Scientist: What is the target, and where does the binder sit?

Colleague: It is a putative glucuronosyltransferase from Klebsiella pneumoniae, possibly just one domain of it. The binder, a nanobody, lies across hydrophobic strand and helix residues bordered by polar and charged loops. Every structure and change in binding here is computed, not measured.

Scientist: The target sequence is: MSTPLVSVILPAFNAEMFLRESISSILNQSLKNIELVIINDGSTDSTEDIIKSFSDNRIVYLKNTINLGIIKTLNKGIDNAKGKYIARMDADDISMAK

The starting nanobody is: EVQLVESGGGLVQPGGSLRLSCAASGVTFDHYVMGWFRQAPGKGREFVATHLEIFGLGRTNYADSVKGRFTISRDNAGNSVYLQMNSLRAEDTAVYYCLFEDLEGGDGPEGIEYWGQGTQVTVSS

Folding the sequences together gives this model.
Amino acid sequence: MSTPLVSVILPAFNAEMFLRESISSILNQSLKNIELVIINDGSTDSTEDIIKSFSDNRIVYLKNTINLGIIKTLNKGIDNAKGKYIARMDADDISMAK
Amino acid sequence: EVQLVESGGGLVQPGGSLRLSCAASGVTFDHYVMGWFRQAPGKGREFVATHLEIFGLGRTNYADSVKGRFTISRDNAGNSVYLQMNSLRAEDTAVYYCLFEDLEGGDGPEGIEYWGQGTQVTVSS
């Protein structure tokens, strides 16, 4: 079991509008040696269904039962990260690839 | 193939400023870490500042001892990274090394790290 080089921390709250594209964009990048830590911060839309539609084994899915806010969600992702480097990504940041 | 050329070191009084440069050749600026470490005599190599670039997005990170005084930057057109060092202190005296790590190069938990030969910074009162 290899340790990832980069942990990509992706907090998600009601992110159904951007999340599929963002996850696909990260997983399809040339940098393959990653883990993608997605934290669903108590979403009430299709966010969880979108996350679960991906079968890539690099995904680490974490969920808050209720919305706890960006700071606590990021800290949960960071506390679970195993990569040498940690990169925070927001769902809408990645969708700006135009 | 990859070459890192550091410059900008020197002797400066406490409170002064220096700007270090690291020119990289033979690299692809796609997914990488570029940054600075330093080593004082008789001590191990210490993290100073890094620029992590992945997915077109950059992230900077600084050692607590230099936050607010040092700024890492990269020029848009070149293959260079800079370290602006303000409010220098005697404890900043060290050889400063440029790091470039190609995150796509390794086949394990490590990328391929390239290091410069170092540039001396001396802060003397």
């Amino acid at each position: 079991m290899s340790t990832p080089l980069v942990s990509v921390i992706l907090p998600a709250f009601n992110a159904e509008m951007f999340l599929r594209e963002s996850i696909s964009s990260i997983l399809n990048q040339s940098l393959k040696n990653i883990e993608l830590v997605i934290i669903n911060d108590g979403s009430t839309d299709s966010t969880e269904d979108i996350i679960k539609s991906f079968s890539d084994n690099r995904i680490v899915y974490l969920k808050n039962t209720i919305n706890l806010g960006i700071i606590k969600t990021l800290n949960k992702g960071i506390d679970n990260a195993k990569g040498k480097y940690i990169a925070r990504m927001d769902a809408d940041d990645i969708s700006m690839a135009k | 193939e990859v070459q890192l050329v550091e410059s900008g070191g020197g002797l400066v009084q406490p409170g002064g400023s220096l700007r270090l440069s690291c020119a990289a050749s033979g690299v692809t600026f796609d997914h990488y870490v570029m940054g600075w470490f330093r080593q004082a005599p008789g001590k191990g190599r210490e993290f100073v500042a890094t620029h992590l670039e992945i997915f077109g997005l950059g992230r900077t990170n600084y050692a607590d001892s230099v936050k607010g005084r040092f700024t890492i930057s990269r020029d848009n057109a070149g293959n260079s990274v800079y370290l602006q060092m303000n409010s220098l202190r005697a404890e900043d005296t060290a050889v400063y090394y440029c790091l470039f790590e190609d995150l796509e190069g390794g086949d394990g938990p490590e990328g391929i790290e390239y290091w410069g030969q170092g540039t001396q910074v001396t802060v003397s009162s």

I number each chain sequentially, without an antibody scheme. Would ordering G111L give me a better binder than I have now?

Colleague: No, it is predicted to be a worse one. G111 in CDR3 only grazes target L5, and the leucine variant has no reliable placement. The loop may need glycine's small size or flexibility. The starting design remains the incumbent, our best so far.

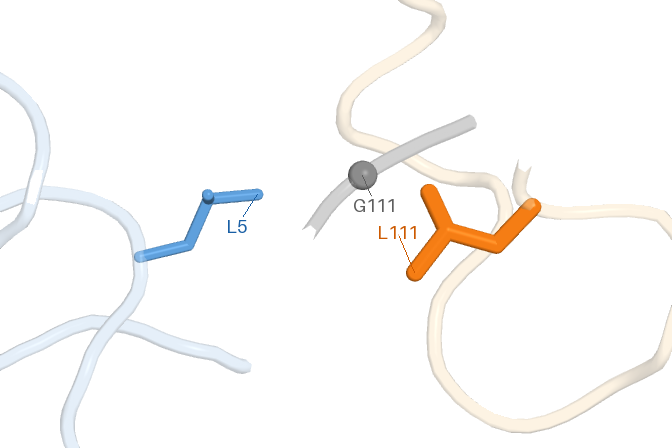
G111L is overlaid on the earlier pose near target L5, with the old residue gray, the new one orange and the target blue. The close-ups each come from a single predicted structure, whose polar contacts are dashed; the description keeps to bonds found in a majority of the models.

Scientist: I'm worried that H31Y, F55M, D-for-E mutation E104D and P109S together might wreck binding. Should I be?

Colleague: No, they are expected to enhance it. In CDR1, Y31 hydrogen-bonds to target Q29 where histidine bonded to S30, and still rests against target L31. In CDR2, M55 keeps phenylalanine's contacts with target I26, Q29 and M89, giving up V8 but reaching S25 and I94. A flexible side chain may suit that patch.

In CDR3, the shorter D104 loses its hydrogen bond to target S30, while S109 takes over from G108 in making a backbone hydrogen bond to target N33. Elsewhere, binder R59 gains a salt bridge to target D93, and binder N61 a hydrogen bond to the target's I86 backbone. No single mutation can take the credit, and all four pass into the new incumbent.

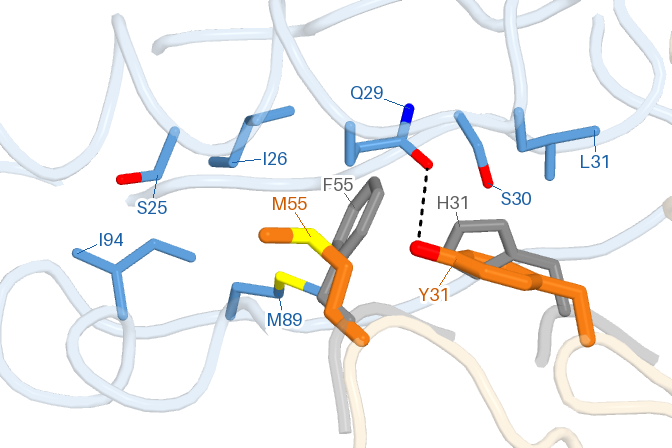
F55M and H31Y are shown with target S25, I26, Q29, S30, L31, M89 and I94.

Scientist: Would Y31N, M55T, D104Y and S109Y be a gain or a loss?

Colleague: A large predicted loss, with no dependable pose. Asparagine and threonine may be too short and polar to replace Y31 and M55 around target Q29, but the bulky new CDR3 tyrosines could also be responsible.

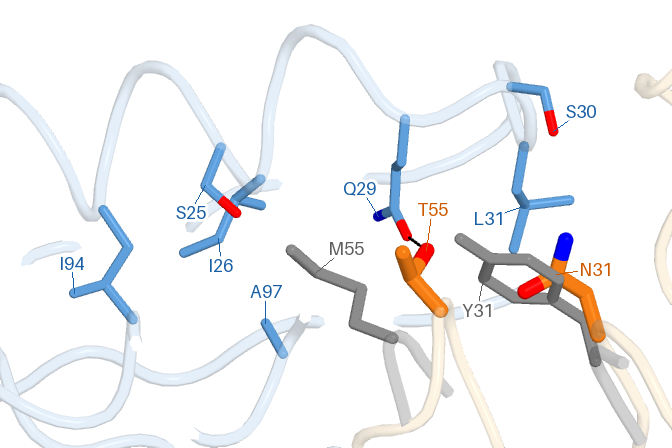
M55T and Y31N are shown with target S25, I26, Q29, L31 and I94.

Scientist: Does L103W reduce binding?

Colleague: Yes, predicted binding falls sharply. L103 in CDR3 nestles among target L5, L31 and Y85, whereas the tryptophan variant cannot be placed with confidence. Both side chains are hydrophobic, so I suspect the large, rigid ring doesn't fit.

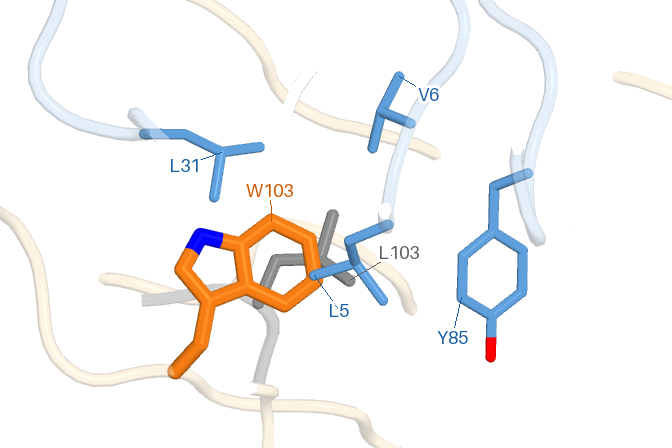
L103W is shown with target L5, V6, L31 and Y85.

Scientist: Is the variant with L52Y, M55R, L99Y and G108M an improvement?

Colleague: No, it is modelled as a major regression. In the incumbent, L52 lies against target A87, while L99 and G108 in CDR3 only skim the surface. All three grow, and arginine brings a charge to the largely hydrophobic patch that M55 covers. Crowding or charge could be the trouble, but there is no trustworthy pose to tell us.

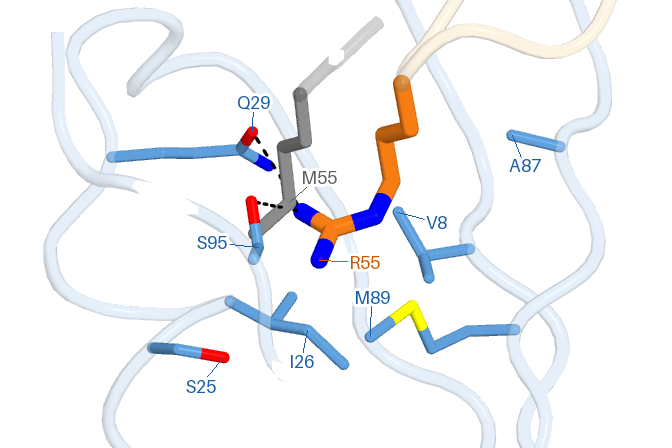
M55R is shown with target V8, S25, I26, Q29, A87 and M89.

Scientist: Would ordering I54V with S109G get me a better binder?

Colleague: No, a worse one, by prediction. I54 in CDR2 leans on target M89, while the shorter valine loses that contact and merely brushes target L31. G109 keeps the backbone hydrogen bond to target N33. Lost packing is a plausible cause, though glycine might also loosen CDR3.

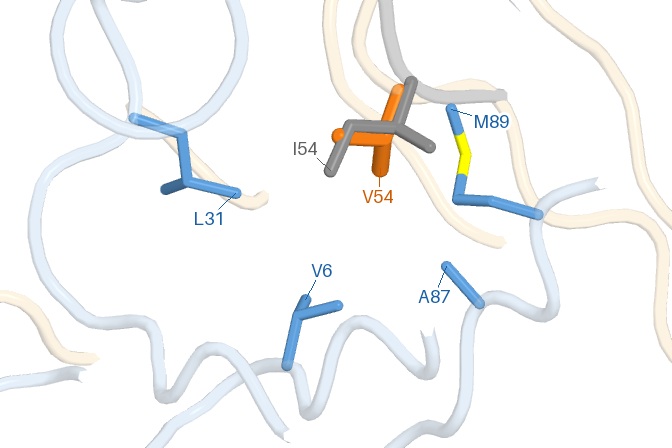
I54V is shown with target V6, L31, A87 and M89.

Scientist: Should I worry about combining Y31R, R59N, L99F and L103R?

Colleague: Yes, binding is predicted to worsen greatly, and no convincing pose emerges. Asparagine cannot reproduce the salt bridge from R59 in CDR2 to target D93, and arginines replace Y31 and L103, which both contact the target's hydrophobic L31. Any of the mutations could contribute.

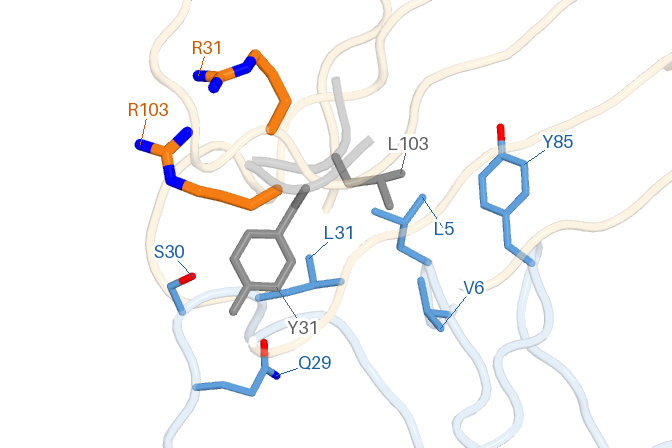
L103R and Y31R are shown with target L5, V6, Q29, S30, L31 and Y85.

Scientist: Do E101A, L103F, G111V and E113G add up to a gain or a loss?

Colleague: A heavy computed loss, leaving the placement uncertain. E101 and E113 in CDR3 both form salt bridges with target K84, and neither replacement is charged. That probably matters, but positions 103 and 111 also grow, and each has fared poorly when enlarged alone.

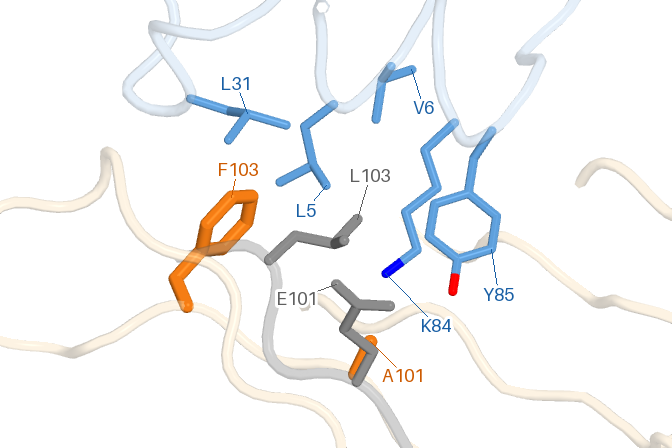
L103F and E101A are overlaid on the earlier pose with target L5, V6, L31, K84 and Y85.

Scientist: Does L57I with E101Y reduce binding?

Colleague: Yes, the predicted drop is large. L57 in CDR2 has only glancing contact with target M89 and D93, whereas E101 pairs with target K84 and hydrogen-bonds to and rests against Y85. Losing glutamate seems the likelier cause, though the mutations come together and the new contacts are unresolved.

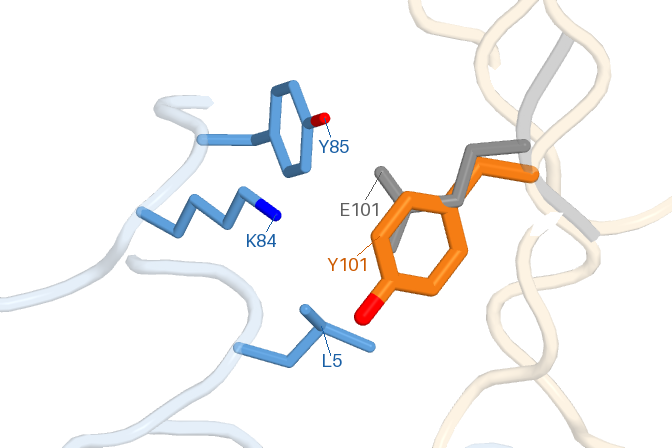
E101Y is shown with target L5, K84 and Y85.

Scientist: Does E101T alone represent an improvement?

Colleague: No, a predicted regression, again without a reliable pose. Threonine can hydrogen-bond, but it is short and neutral. This suggests that target K84 and Y85 call for glutamate's charge and reach.

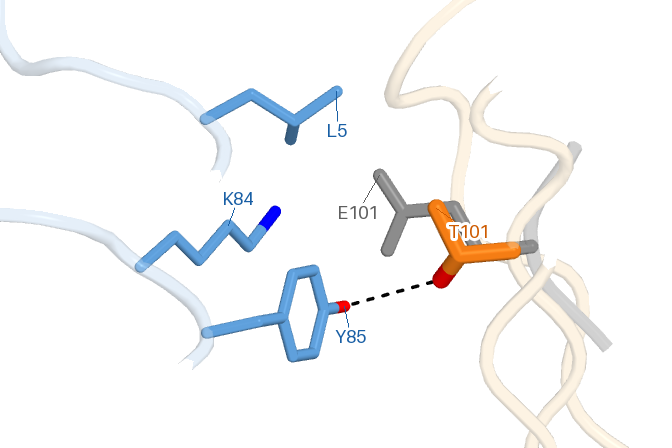
E101T is shown with target L5, K84 and Y85.

Scientist: Would I get a better binder by ordering E101N, L103E, D104E and G108A?

Colleague: No, it is expected to be far worse, and its position on the target is unclear. It removes a charged partner of target K84 and puts a carboxylate where leucine met target L5, L31 and Y85. Either could be costly, so we learn little about D104E or G108A.

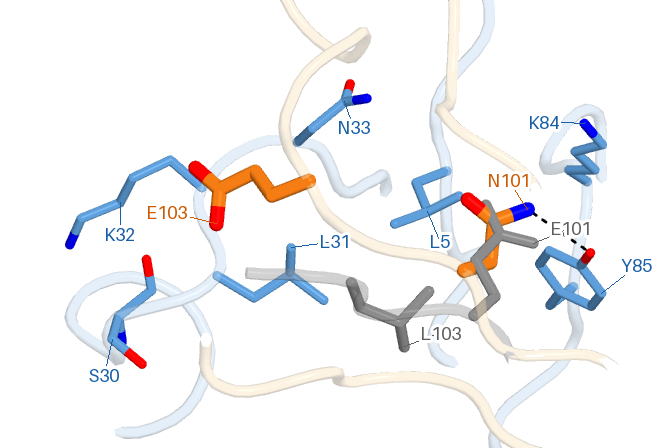
L103E and E101N are shown with target L5, L31, N33, K84 and Y85.

Scientist: I'm uneasy that L103Y might wreck binding. Should I be?

Colleague: Yes, predicted binding is much weaker. As with tryptophan, no credible arrangement replaces leucine's packing among target L5, L31 and Y85. Both single mutations point to a space that is poorly shaped for large aromatic rings.

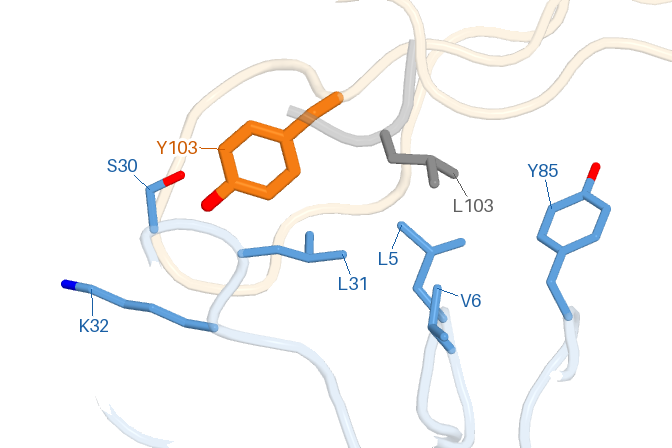
L103Y is overlaid on the earlier pose with target L5, V6, L31 and Y85.

Scientist: Would R59Q with G108R be a gain or a loss?

Colleague: Neither, in the predictions, so the incumbent stays. Q59 gives up the salt bridge to target D93, but keeps the hydrogen bond to the R88 backbone and settles against A87 and R88. Binder position 108 goes from brushing target K32 and N33 to no lasting contact, and binder N61 loses its bond to target I86. The D93 pairing appears replaceable.

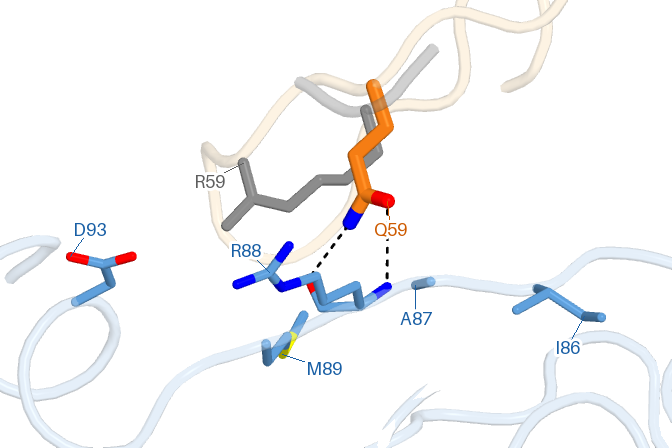
R59Q is shown with target I86, A87, R88, M89 and D93.

Scientist: Do V33A, M55F, G56F and L57F reduce binding?

Colleague: Yes, modelled binding falls steeply, with no clear pose. Alanine trims V33, the CDR1 contact with target Y85, while CDR2 acquires a run of phenylalanines, one replacing a glycine that makes no consistent contact. The loop may be crowded or distorted. The starting design accommodates F55, so I wouldn't single it out.

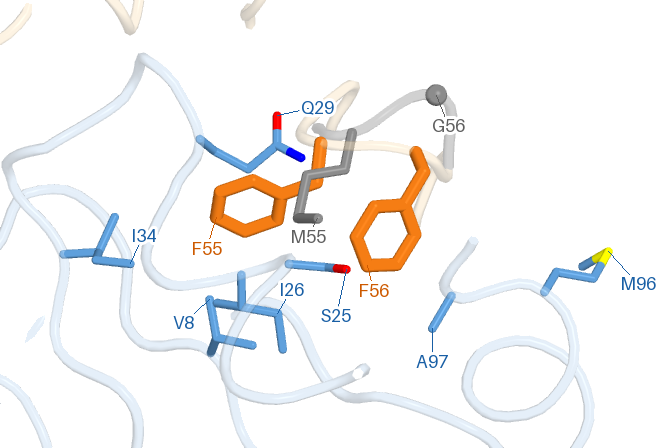
M55F and G56F are shown with target V8, S25, I26, Q29, I34, M96 and A97.

Scientist: Is Y31L with L103F an improvement?

Colleague: No, a severe predicted regression, and the variant cannot be positioned reliably. Leucine's side chain cannot make tyrosine's hydrogen bond to target Q29, and phenylalanine puts another ring at binder position 103. That fits the earlier aromatic results without isolating either mutation.

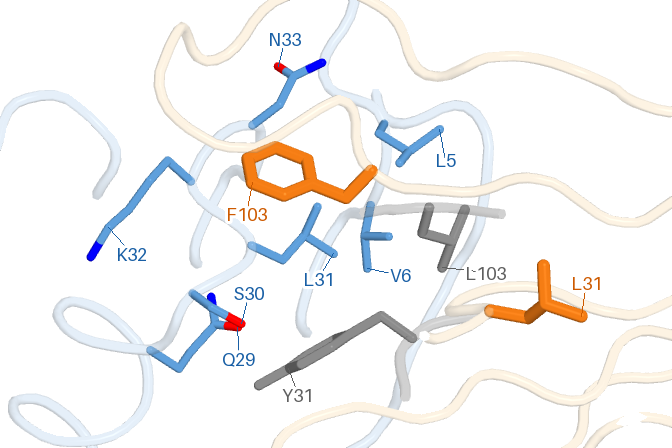
L103F and Y31L are shown with target L5, V6, Q29, S30 and L31.

Scientist: Would ordering Y31G with E113L give me a better binder?

Colleague: No, it is computed to be much worse. Glycine removes the ring lying against target Q29 and L31, and leucine removes a charge paired with target K84. Either loss could explain why no well-defined complex appears.

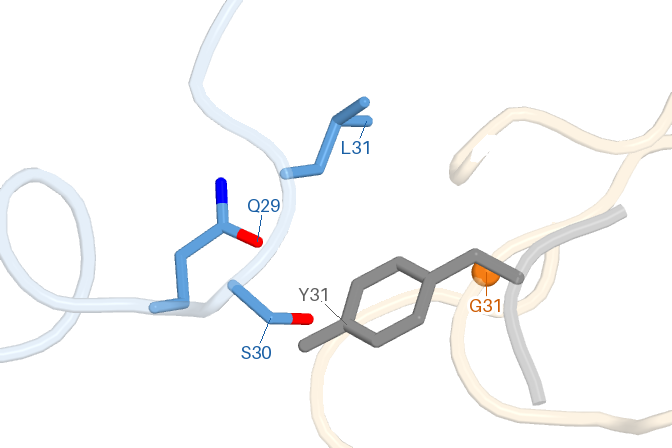
Y31G is shown with target Q29, S30 and L31.

Scientist: Should I worry that R59D with D104E might ruin binding?

Colleague: No, the pair is predicted to enhance it. D59 keeps the hydrogen bond to the target's R88 backbone and trades the D93 salt bridge for one with R88, which it also lies against. Binder framework residues T60 and N61 gain hydrogen bonds to that arginine too. Meanwhile, the longer E104 regains its hydrogen bond to target S30.

Reversing the charge plausibly works because the target offers both an acid and a base here. The benefit could come from either mutation, and both enter the new incumbent.

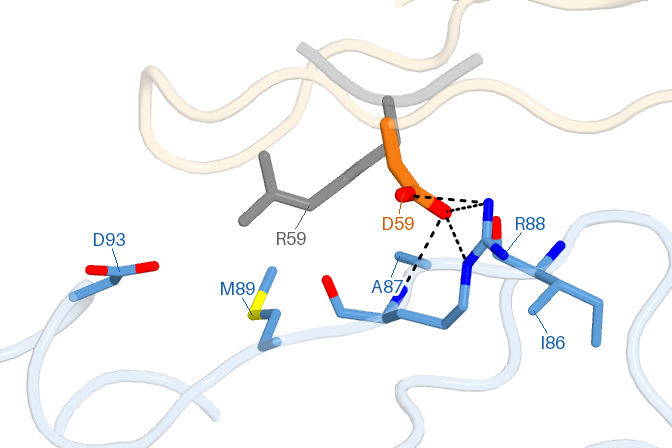
R59D is shown with target I86, A87, R88, M89 and D93.

Scientist: Would L52I be a gain or a loss?

Colleague: A predicted gain. In CDR2, isoleucine keeps leucine's contact with target A87 and adds V6, although binder N61 loses its hydrogen bond to target R88. The side chains are the same size, so branching nearer the backbone probably fits these strands better. This variant becomes the incumbent.

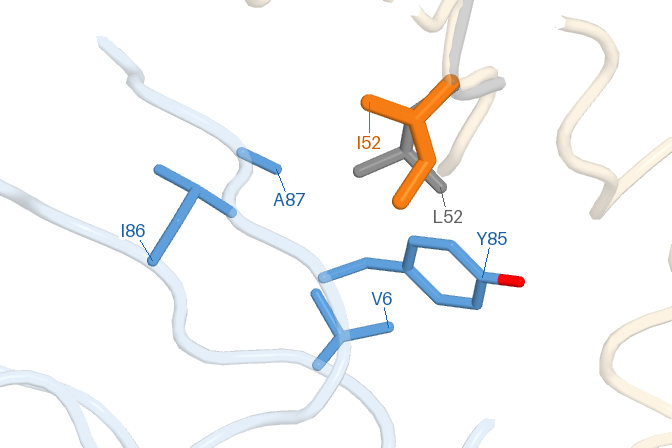
L52I is shown with target V6, Y85, I86 and A87.

Scientist: Which design is best overall?

Colleague: That one, carrying H31Y, L52I, F55M, R59D and P109S, with position 104 back to glutamate. It is predicted to bind far better than the start, with moderate confidence in the modelled interface.

Its sequence is: EVQLVESGGGLVQPGGSLRLSCAASGVTFDYYVMGWFRQAPGKGREFVATHIEIMGLGDTNYADSVKGRFTISRDNAGNSVYLQMNSLRAEDTAVYYCLFEDLEGGDGSEGIEYWGQGTQVTVSS

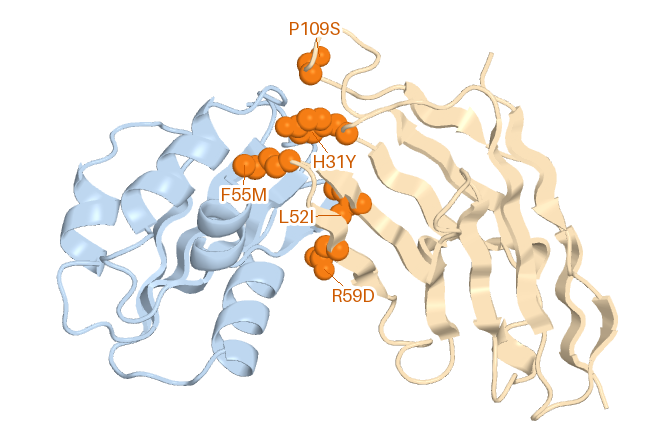
The whole final complex shows the target in pale blue and the binder in pale orange, with side chains that differ from the start as orange spheres.

Scientist: So what does this target want from a binder?

Colleague: The predictions favor a closely fitted, nonaromatic hydrophobic center: L103 against target L5, V6, L31 and Y85, and I52 against target V6 and A87. Single mutations support both. With evidence only from combinations, they also favor V33 on target Y85, I54 on target A87 and M89, and flexible M55 by target I26.

Around that center, they favor acids facing the target's bases: E101 and E113 for K84, and D59 for R88. Of these, only position 101 is varied alone. Binder Y31, E104 and the S109 backbone add hydrogen bonds to target Q29, S30 and N33, respectively.

The predictions argue against large rings at binder position 103, replacing E101, or putting leucine at 111. Less directly, they discourage charge at 55 or 103, shrinking Y31 or I54, and loading CDR2 with bulky residues.